Engineer: Which surface does this minibinder cover? Its target is a hemerythrin-like domain-containing protein from Alphaproteobacteria.

Target sequence: MHDLATDPPTALLIDHIRNRYHDMYRRDLPSLIALARKVETAHATDPATPHGLTHALEAMIADHEAHARSEEVLVLDALRTWRAGHAADAVLRLRKEHDRQEAALNRIAAITHGFRLPRHACESWRRLYAGLGRLVEDLDEHLDLENEILFPRLEEMRG

Starting binder: MSKPEDELSEEEKKREISFPKKRAAKFEELDGLRHKLKKVVERLKKEGVSKELLKEIDSLIEQMNKVLDEMEKITNDFLG

Computed backbone of the complex, before any changes:
């Protein structure tokens, strides 16, 4: 494999990841941030309220935006020209960014006590925790595909 | 606030008993689907990337989302 233009399986994977997970970050995460803010505000004195959840989600979307830009640069460089050492450094940074994203998921699980709803949870609270569950599953698979399949293939390009 | 159990109707008592069981069953379904998904990822490693394997991933994720939708419905039925 010399570059991305001559590696159809890697190009196919990149398109799949972009198409599958685009809506999660552009629509679903901002929607969850709005719900979290509503829940924390409306239930500020409730002991079950997931205090800090809005802030944690805001940090996640900021990290994702920076991460997505870094991945786009890597993909564009692979399409034009690429050197193995350059790819390895970029992949190493992206893997560390994924570690932070996994840590952020762990913080969300801790803040919500594993998405455990109180008995008197309002509709917004119920939608929030359901959406967080879907977010976690989608993000786990996104990270798994990148860590286990995409990044090893990009590290091997232009060797 | 939850009611004391001796003040619950018979239907409320049935919901209190069945909800944890229904929820646990859905988590077991999700765990099974996660296991299948990991097997497809291992096939991607061994066999290479293909449209067929990526479609299988999409199908498994769709099934997981349906289980999560069912869990949301079970939770909403419990909370009323």
């Amino acid at each position: 494999m010399h570059d991305l233009a001559t590696d159809p399986p890697t190009a196919l994977l990149i398109d799949h990841i972009r198409n599958r997970y685009h809506d999660m970050y552009r629509r679903d995460l901002p929607s969850l941030i709005a719900l979290a803010r509503k829940v924390e505000t409306a239930h500020a004195t409730d002991p079950a309220t997931p205090h800090g959840l809005t802030h944690a989600l805001e940090a996640m979307i900021a990290d994702h935006e920076a991460h997505a830009r870094s991945e786009e640069v890597l993909v564009l460089d692979a399409l034009r020209t690429w050197r193995a050492g350059h790819a390895a450094d970029a992949v190493l940074r992206l893997r560390k960014e994924h570690d932070r994203q996994e840590a952020a998921l762990n913080r969300i699980a801790a803040i919500t006590h594993g998405f455990r709803l109180p008995r008197h949870a309002c509709e917004s609270w119920r939608r929030l925790y359901a959406g967080l569950g879907r977010l976690v599953e989608d993000l786990d698979e996104h990270l798994d595909l990148e860590n286990e399949i995409l990044f090893p293939r990009l590290e091997e390009m232009r060797g | 606030m939850s009611k004391p159990e001796d003040e619950l109707s018979e239907e409320e008592k049935k919901r209190e008993i069945s909800f944890p069981k229904k929820r646990a069953a859905k988590f077991e379904e999700l765990d099974g689907l996660r296991h299948k998904l990991k097997k497809v990822v291992e096939r991607l490693k061994k066999e290479g990337v293909s449209k067929e394997l990526l479609k299988e991933i999409d199908s498994l994720i769709e099934q997981m989302n349906k289980v999560l939708d069912e869990m949301e419905k079970i939770t909403n039925d419990f909370l009323g």

Analyst: The binder's two helices cover a mostly helical face. The target offers an acidic stretch from Glu137 to Glu148, hydrophobic side chains including Leu12, Leu13, Leu145 and Ile149, and several arginines. All structures and binding outcomes here are computed, with none measured. Each trial is compared with the template, the best design so far.

Engineer: What does L54S/N76Y/L79E do to the starting binder?

Analyst: The predicted effect is strongly negative. In the template, Leu54 rests against target Leu12, Leu13 and His16, Asn76 hydrogen-bonds to target Arg126, and Leu79 lies against target Arg119 and Arg126. The variant cannot be placed reliably. Losing two hydrophobic side chains may be responsible, but the substitutions are not separated.

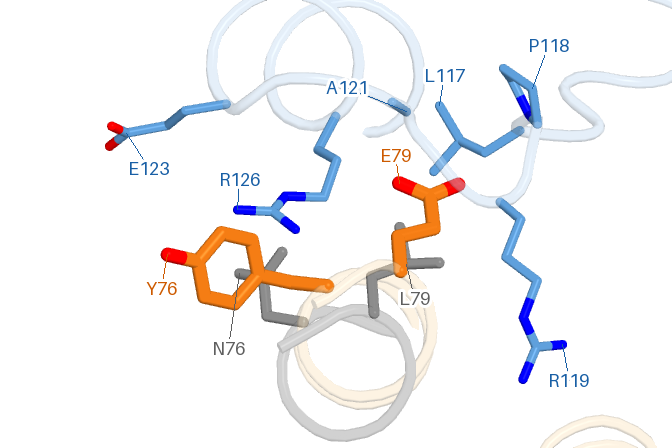
L79E and N76Y overlaid on the template's pose near target Arg119 and Arg126, with old side chains gray, new ones orange and target residues blue. In every panel, a dashed line is a polar contact in that particular model; the text counts only contacts that most of the models share.

Engineer: What about L37Y, in the first helix?

Analyst: It has a large positive predicted effect and becomes the template. Tyrosine keeps leucine's contact with target Glu141 and adds a hydrogen bond to its backbone. Binder Lys38 gains a salt bridge to target Asp144 and binder Asp58 a hydrogen bond to target His16, while binder Met64 leaves target Glu137. The larger ring may seat the helix better.

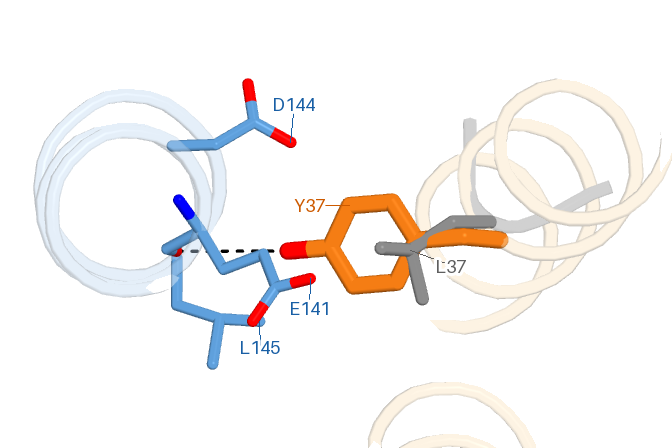
L37Y beside target Glu141, Asp144 and Leu145.

Engineer: And R34Y, a turn earlier?

Analyst: Strongly negative, by prediction. Binder Arg34 forms a salt bridge with target Glu137, and with tyrosine there is no dependable pose. This lone substitution suggests that the charge pair matters.

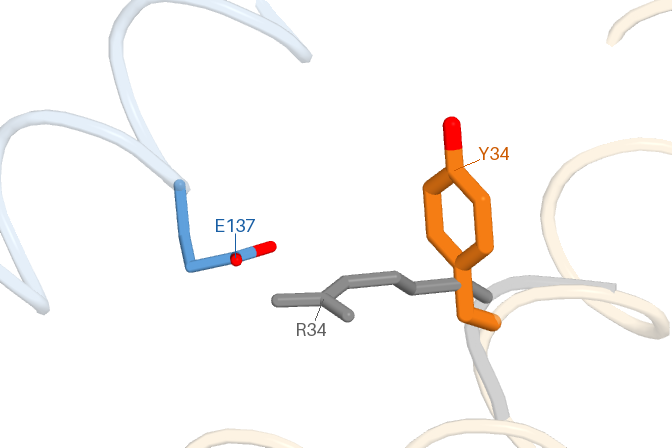
R34Y overlaid on the template's pose near target Glu137.

Engineer: How does Y37F/I61K fare?

Analyst: The predicted effect is positive, and both substitutions carry forward. Phe37 gives up the backbone hydrogen bond but touches target Asp144 and Leu145 as well as Glu141. On the second helix, Ile61 lies against target Arg20 and Glu141; lysine keeps the former contact and forms salt bridges with target Asp138 and Glu141. Its charge plausibly suits this acidic patch, though either change could supply the gain.

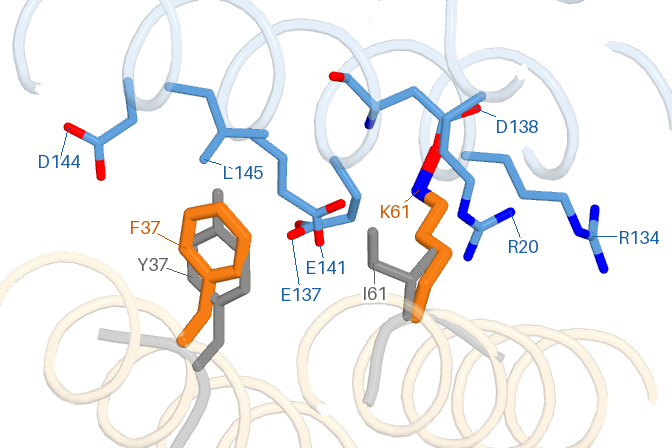
Y37F and I61K with target Arg20, Asp138, Glu141, Asp144 and Leu145.

Engineer: What comes of R34A/D69I/E72M?

Analyst: A large negative effect is predicted. Binder Arg34 loses its salt bridge to target Glu137, and binder Asp69 and Glu72 lose theirs to target Arg134. Ala34 and Ile69 find no lasting partner, while Met72 lies against target Arg126, Arg127 and Ala130. That packing apparently cannot replace the charge pairs.

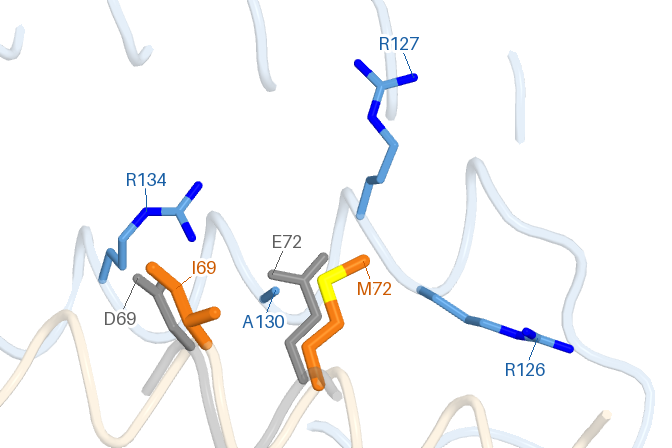
E72M and D69I near target Arg126, Arg127, Ala130 and Arg134.

Engineer: And the trial with R23K/L30F/L79Y?

Analyst: The prediction is neutral, so the template stays. Lys23 avoids the old arginine's closeness to target Arg116, and Phe30 touches target Glu137 as leucine does. Tyr79 keeps leucine's partners, adding target Pro118, Ala121 and a hydrogen bond to the backbone of target Leu117. Binder Phe37 and Val41 lose some packing, which may offset those additions.

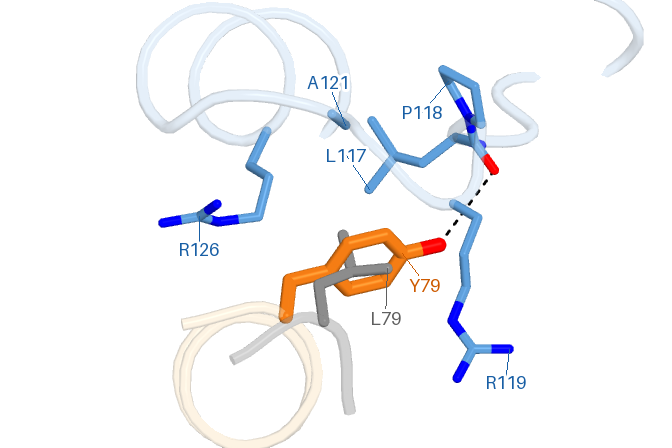
L79Y among target Leu117, Pro118, Arg119, Ala121 and Arg126.

Engineer: What happens with F37Y/K61I/L68I?

Analyst: Its predicted effect is strongly negative. Tyr37 hydrogen-bonds to target Asp144 and the Glu141 backbone but leaves Leu145, and Ile61 cannot make lysine's salt bridges. Ile68 touches target Arg134 just as leucine does. Undoing the earlier pair probably explains part of the drop; isoleucine's lower helix propensity might add to it, though the contacts do not show that.

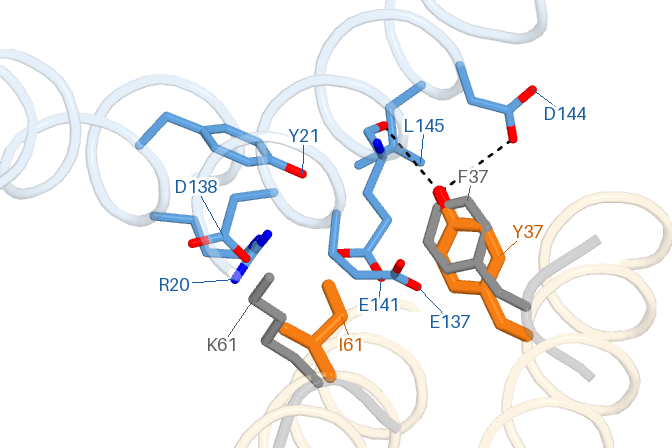
K61I and F37Y with target Arg20, Asp138, Glu141 and Asp144.

Engineer: What does I57L do alone?

Analyst: It is neutral in the prediction and is not kept. Binder Ile57 only grazes target His16 and Leu145, whereas leucine settles against Leu145. Meanwhile binder Leu30, Phe37 and Val41 lose contacts, so packing seems merely redistributed.

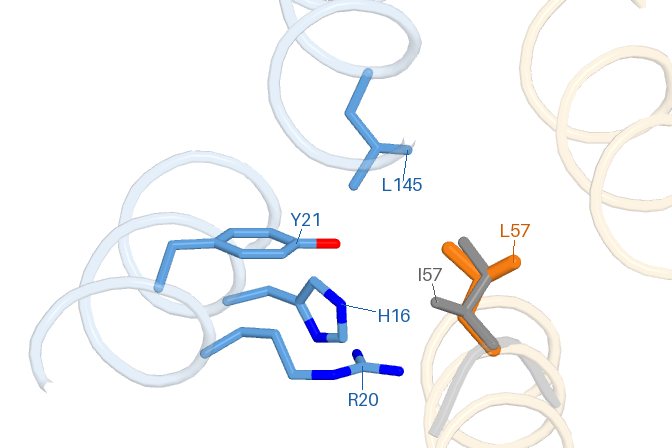
I57L near target His16 and Leu145.

Engineer: How about F37H/L54T/K61R?

Analyst: Here the predicted effect is negative. His37 lacks phenylalanine's contact with target Leu145, and Thr54 keeps target Leu13 but loses Leu12 and His16. Arg61 preserves both salt bridges, yet brings its charge close to target Arg20. Thinner hydrophobic packing and repulsion could each contribute.

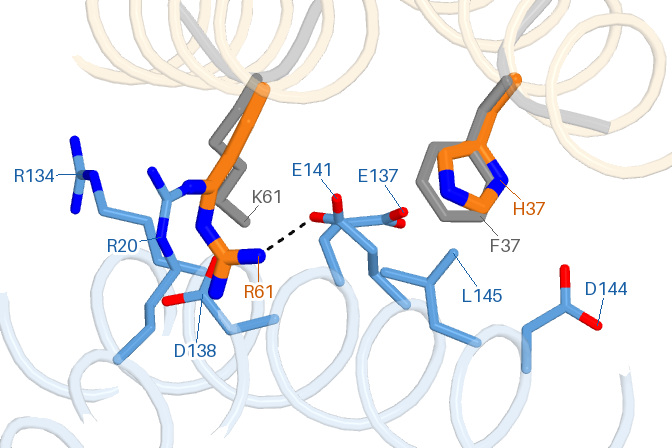
K61R and F37H with target Arg20, Asp138, Glu141 and Leu145.

Engineer: And L44E/D58T/K61R?

Analyst: That comes out negative in the prediction, with the binder in a different pose. Binder position 44 trades packing against target Ile149 for hydrogen bonds to target Thr10 and a salt bridge to target Arg153. Thr58 lacks aspartate's bridge to target Arg20, and Arg61 moves from the acidic patch to target Leu13 and His16. With the whole binder shifted, no single cause stands out.

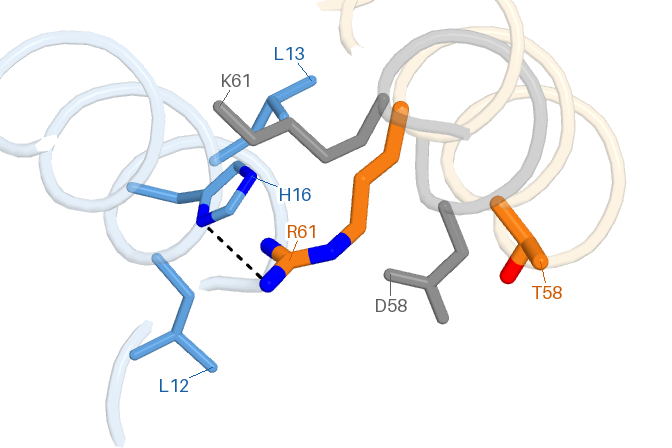
K61R and D58T near target Leu12, Leu13 and His16, with the template overlaid on the variant's pose.

Engineer: What follows from F27E/I57L/M64K?

Analyst: A positive predicted effect, and all three enter the template. Met64 only brushes target Glu141, whereas Lys64 forms salt bridges with target Glu137 and Glu141. Leu57 again meets target Leu145, and binder position 27 has no stable contact before or after. Since I57L alone is neutral, lysine is the likeliest contributor, although this trial does not isolate it.

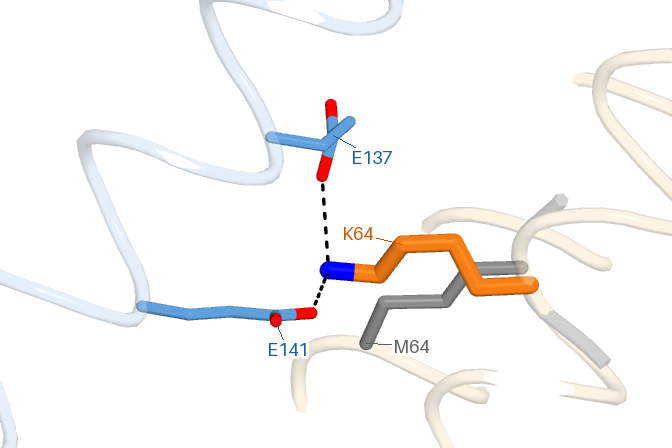
M64K beside target Glu137 and Glu141.

Engineer: Where does R34Y/K45I/D58A land?

Analyst: The effect is predicted to be strongly negative. These substitutions remove the side chains that pair with target Glu137, Glu148 and Arg20, respectively, and no reliable pose emerges. R34Y does similar damage alone in an earlier template, so the other two need not be at fault.

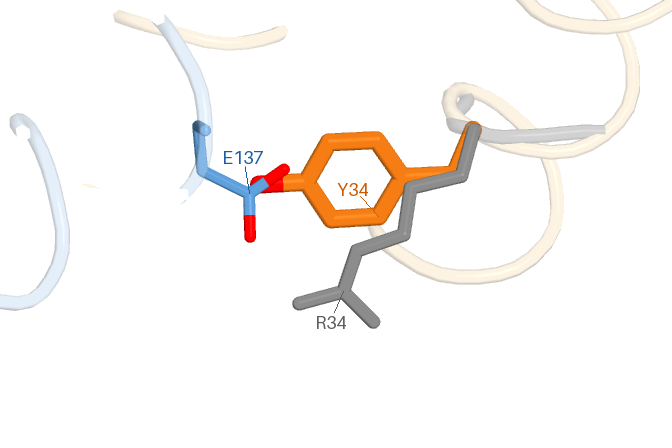
R34Y superposed on the template's pose beside target Glu137.

Engineer: What about T75V, late in the second helix?

Analyst: The predicted effect is neutral, and threonine stays. Either side chain only skims target Leu117, so the position probably contributes little. Binder Phe37 regains contact with target Asp144 without evident benefit.

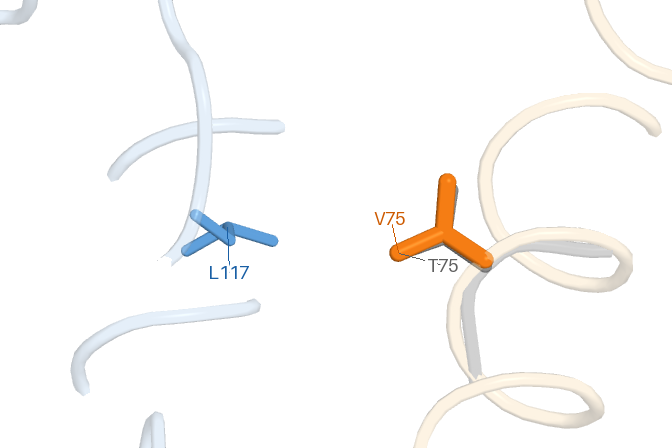
T75V near target Leu117.

Engineer: How does K38R/L54F/K64N compare?

Analyst: This trial has a negative predicted effect. Arg38 keeps lysine's bridge to target Asp144. Phe54 retains target Leu12 and Leu13 but loses His16, and Asn64 gives up the bridges to target Glu137 and Glu141. The lost charge is a plausible cause, as is a poorer fit of the ring.

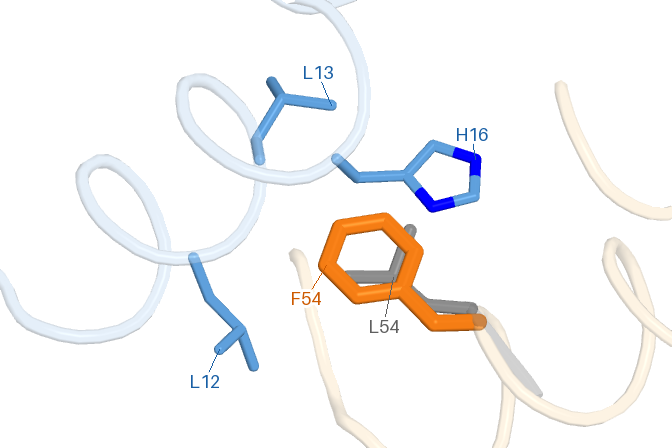
L54F with target Leu12, Leu13 and His16.

Engineer: And D58S?

Analyst: Neutral, according to the prediction, so the template holds. Serine loses the salt bridge to target Arg20 and hardly reaches it or target His16. Binder Lys61 also loses its bridge to target Glu141. Apparently some charge pairs are dispensable here.

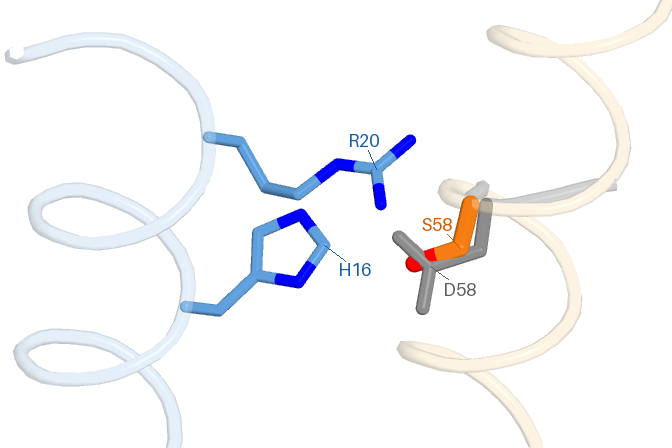
D58S near target His16 and Arg20.

Engineer: What does K45R change?

Analyst: Its predicted effect is also neutral, and it is not adopted. Arginine keeps the salt bridge to target Glu148 but loses lysine's contact with target Ile149, while binder Phe37 leaves target Leu145. Either positive side chain seems to serve.

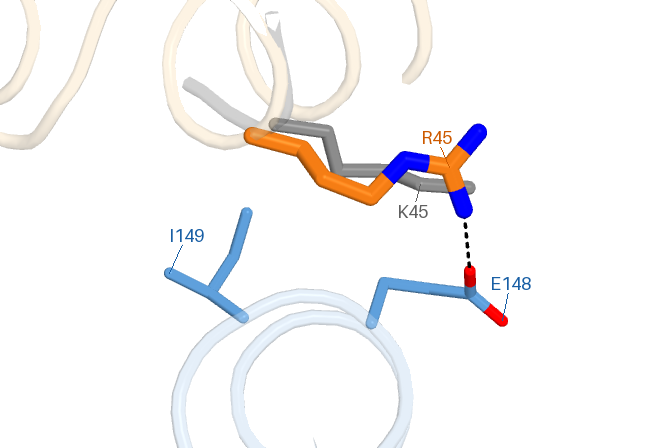
K45R beside target Glu148 and Ile149.

Engineer: Which design ranks best overall?

Analyst: The one carrying F27E/L37F/I57L/I61K/M64K, which is predicted to be far better than the start and has a confidently modelled interface.

Its sequence: MSKPEDELSEEEKKREISFPKKRAAKEEELDGLRHKFKKVVERLKKEGVSKELLKELDSLKEQKNKVLDEMEKITNDFLG

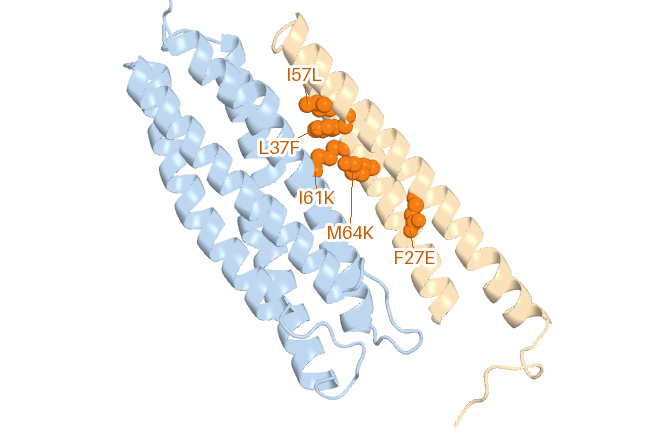
The whole final complex, with the target pale blue, the binder pale orange and side chains that differ from the start as orange spheres.

Engineer: So what does this target want from a binder?

Analyst: The predictions favor positive side chains facing its acidic stretch: binder Arg34 at target Glu137, binder Lys61 at target Asp138 and Glu141, and binder Lys64 at target Glu137 and Glu141. Of these, only Arg34 is tested alone. They also favor an aromatic ring at binder position 37, tyrosine or, alongside Lys61, phenylalanine. Combined substitutions suggest keeping binder Leu54 against target Leu12, Leu13 and His16, and binder Asp69 and Glu72 opposite target Arg134.

The predictions argue against replacing binder Arg34 and, less directly, against polar or bulkier residues at binder position 54, arginine at 61, or uncharged residues at 61 and 64. Binder positions 45, 57, 58 and 75 tolerate the single substitutions tried, and extra contacts alone do not ensure better predicted binding.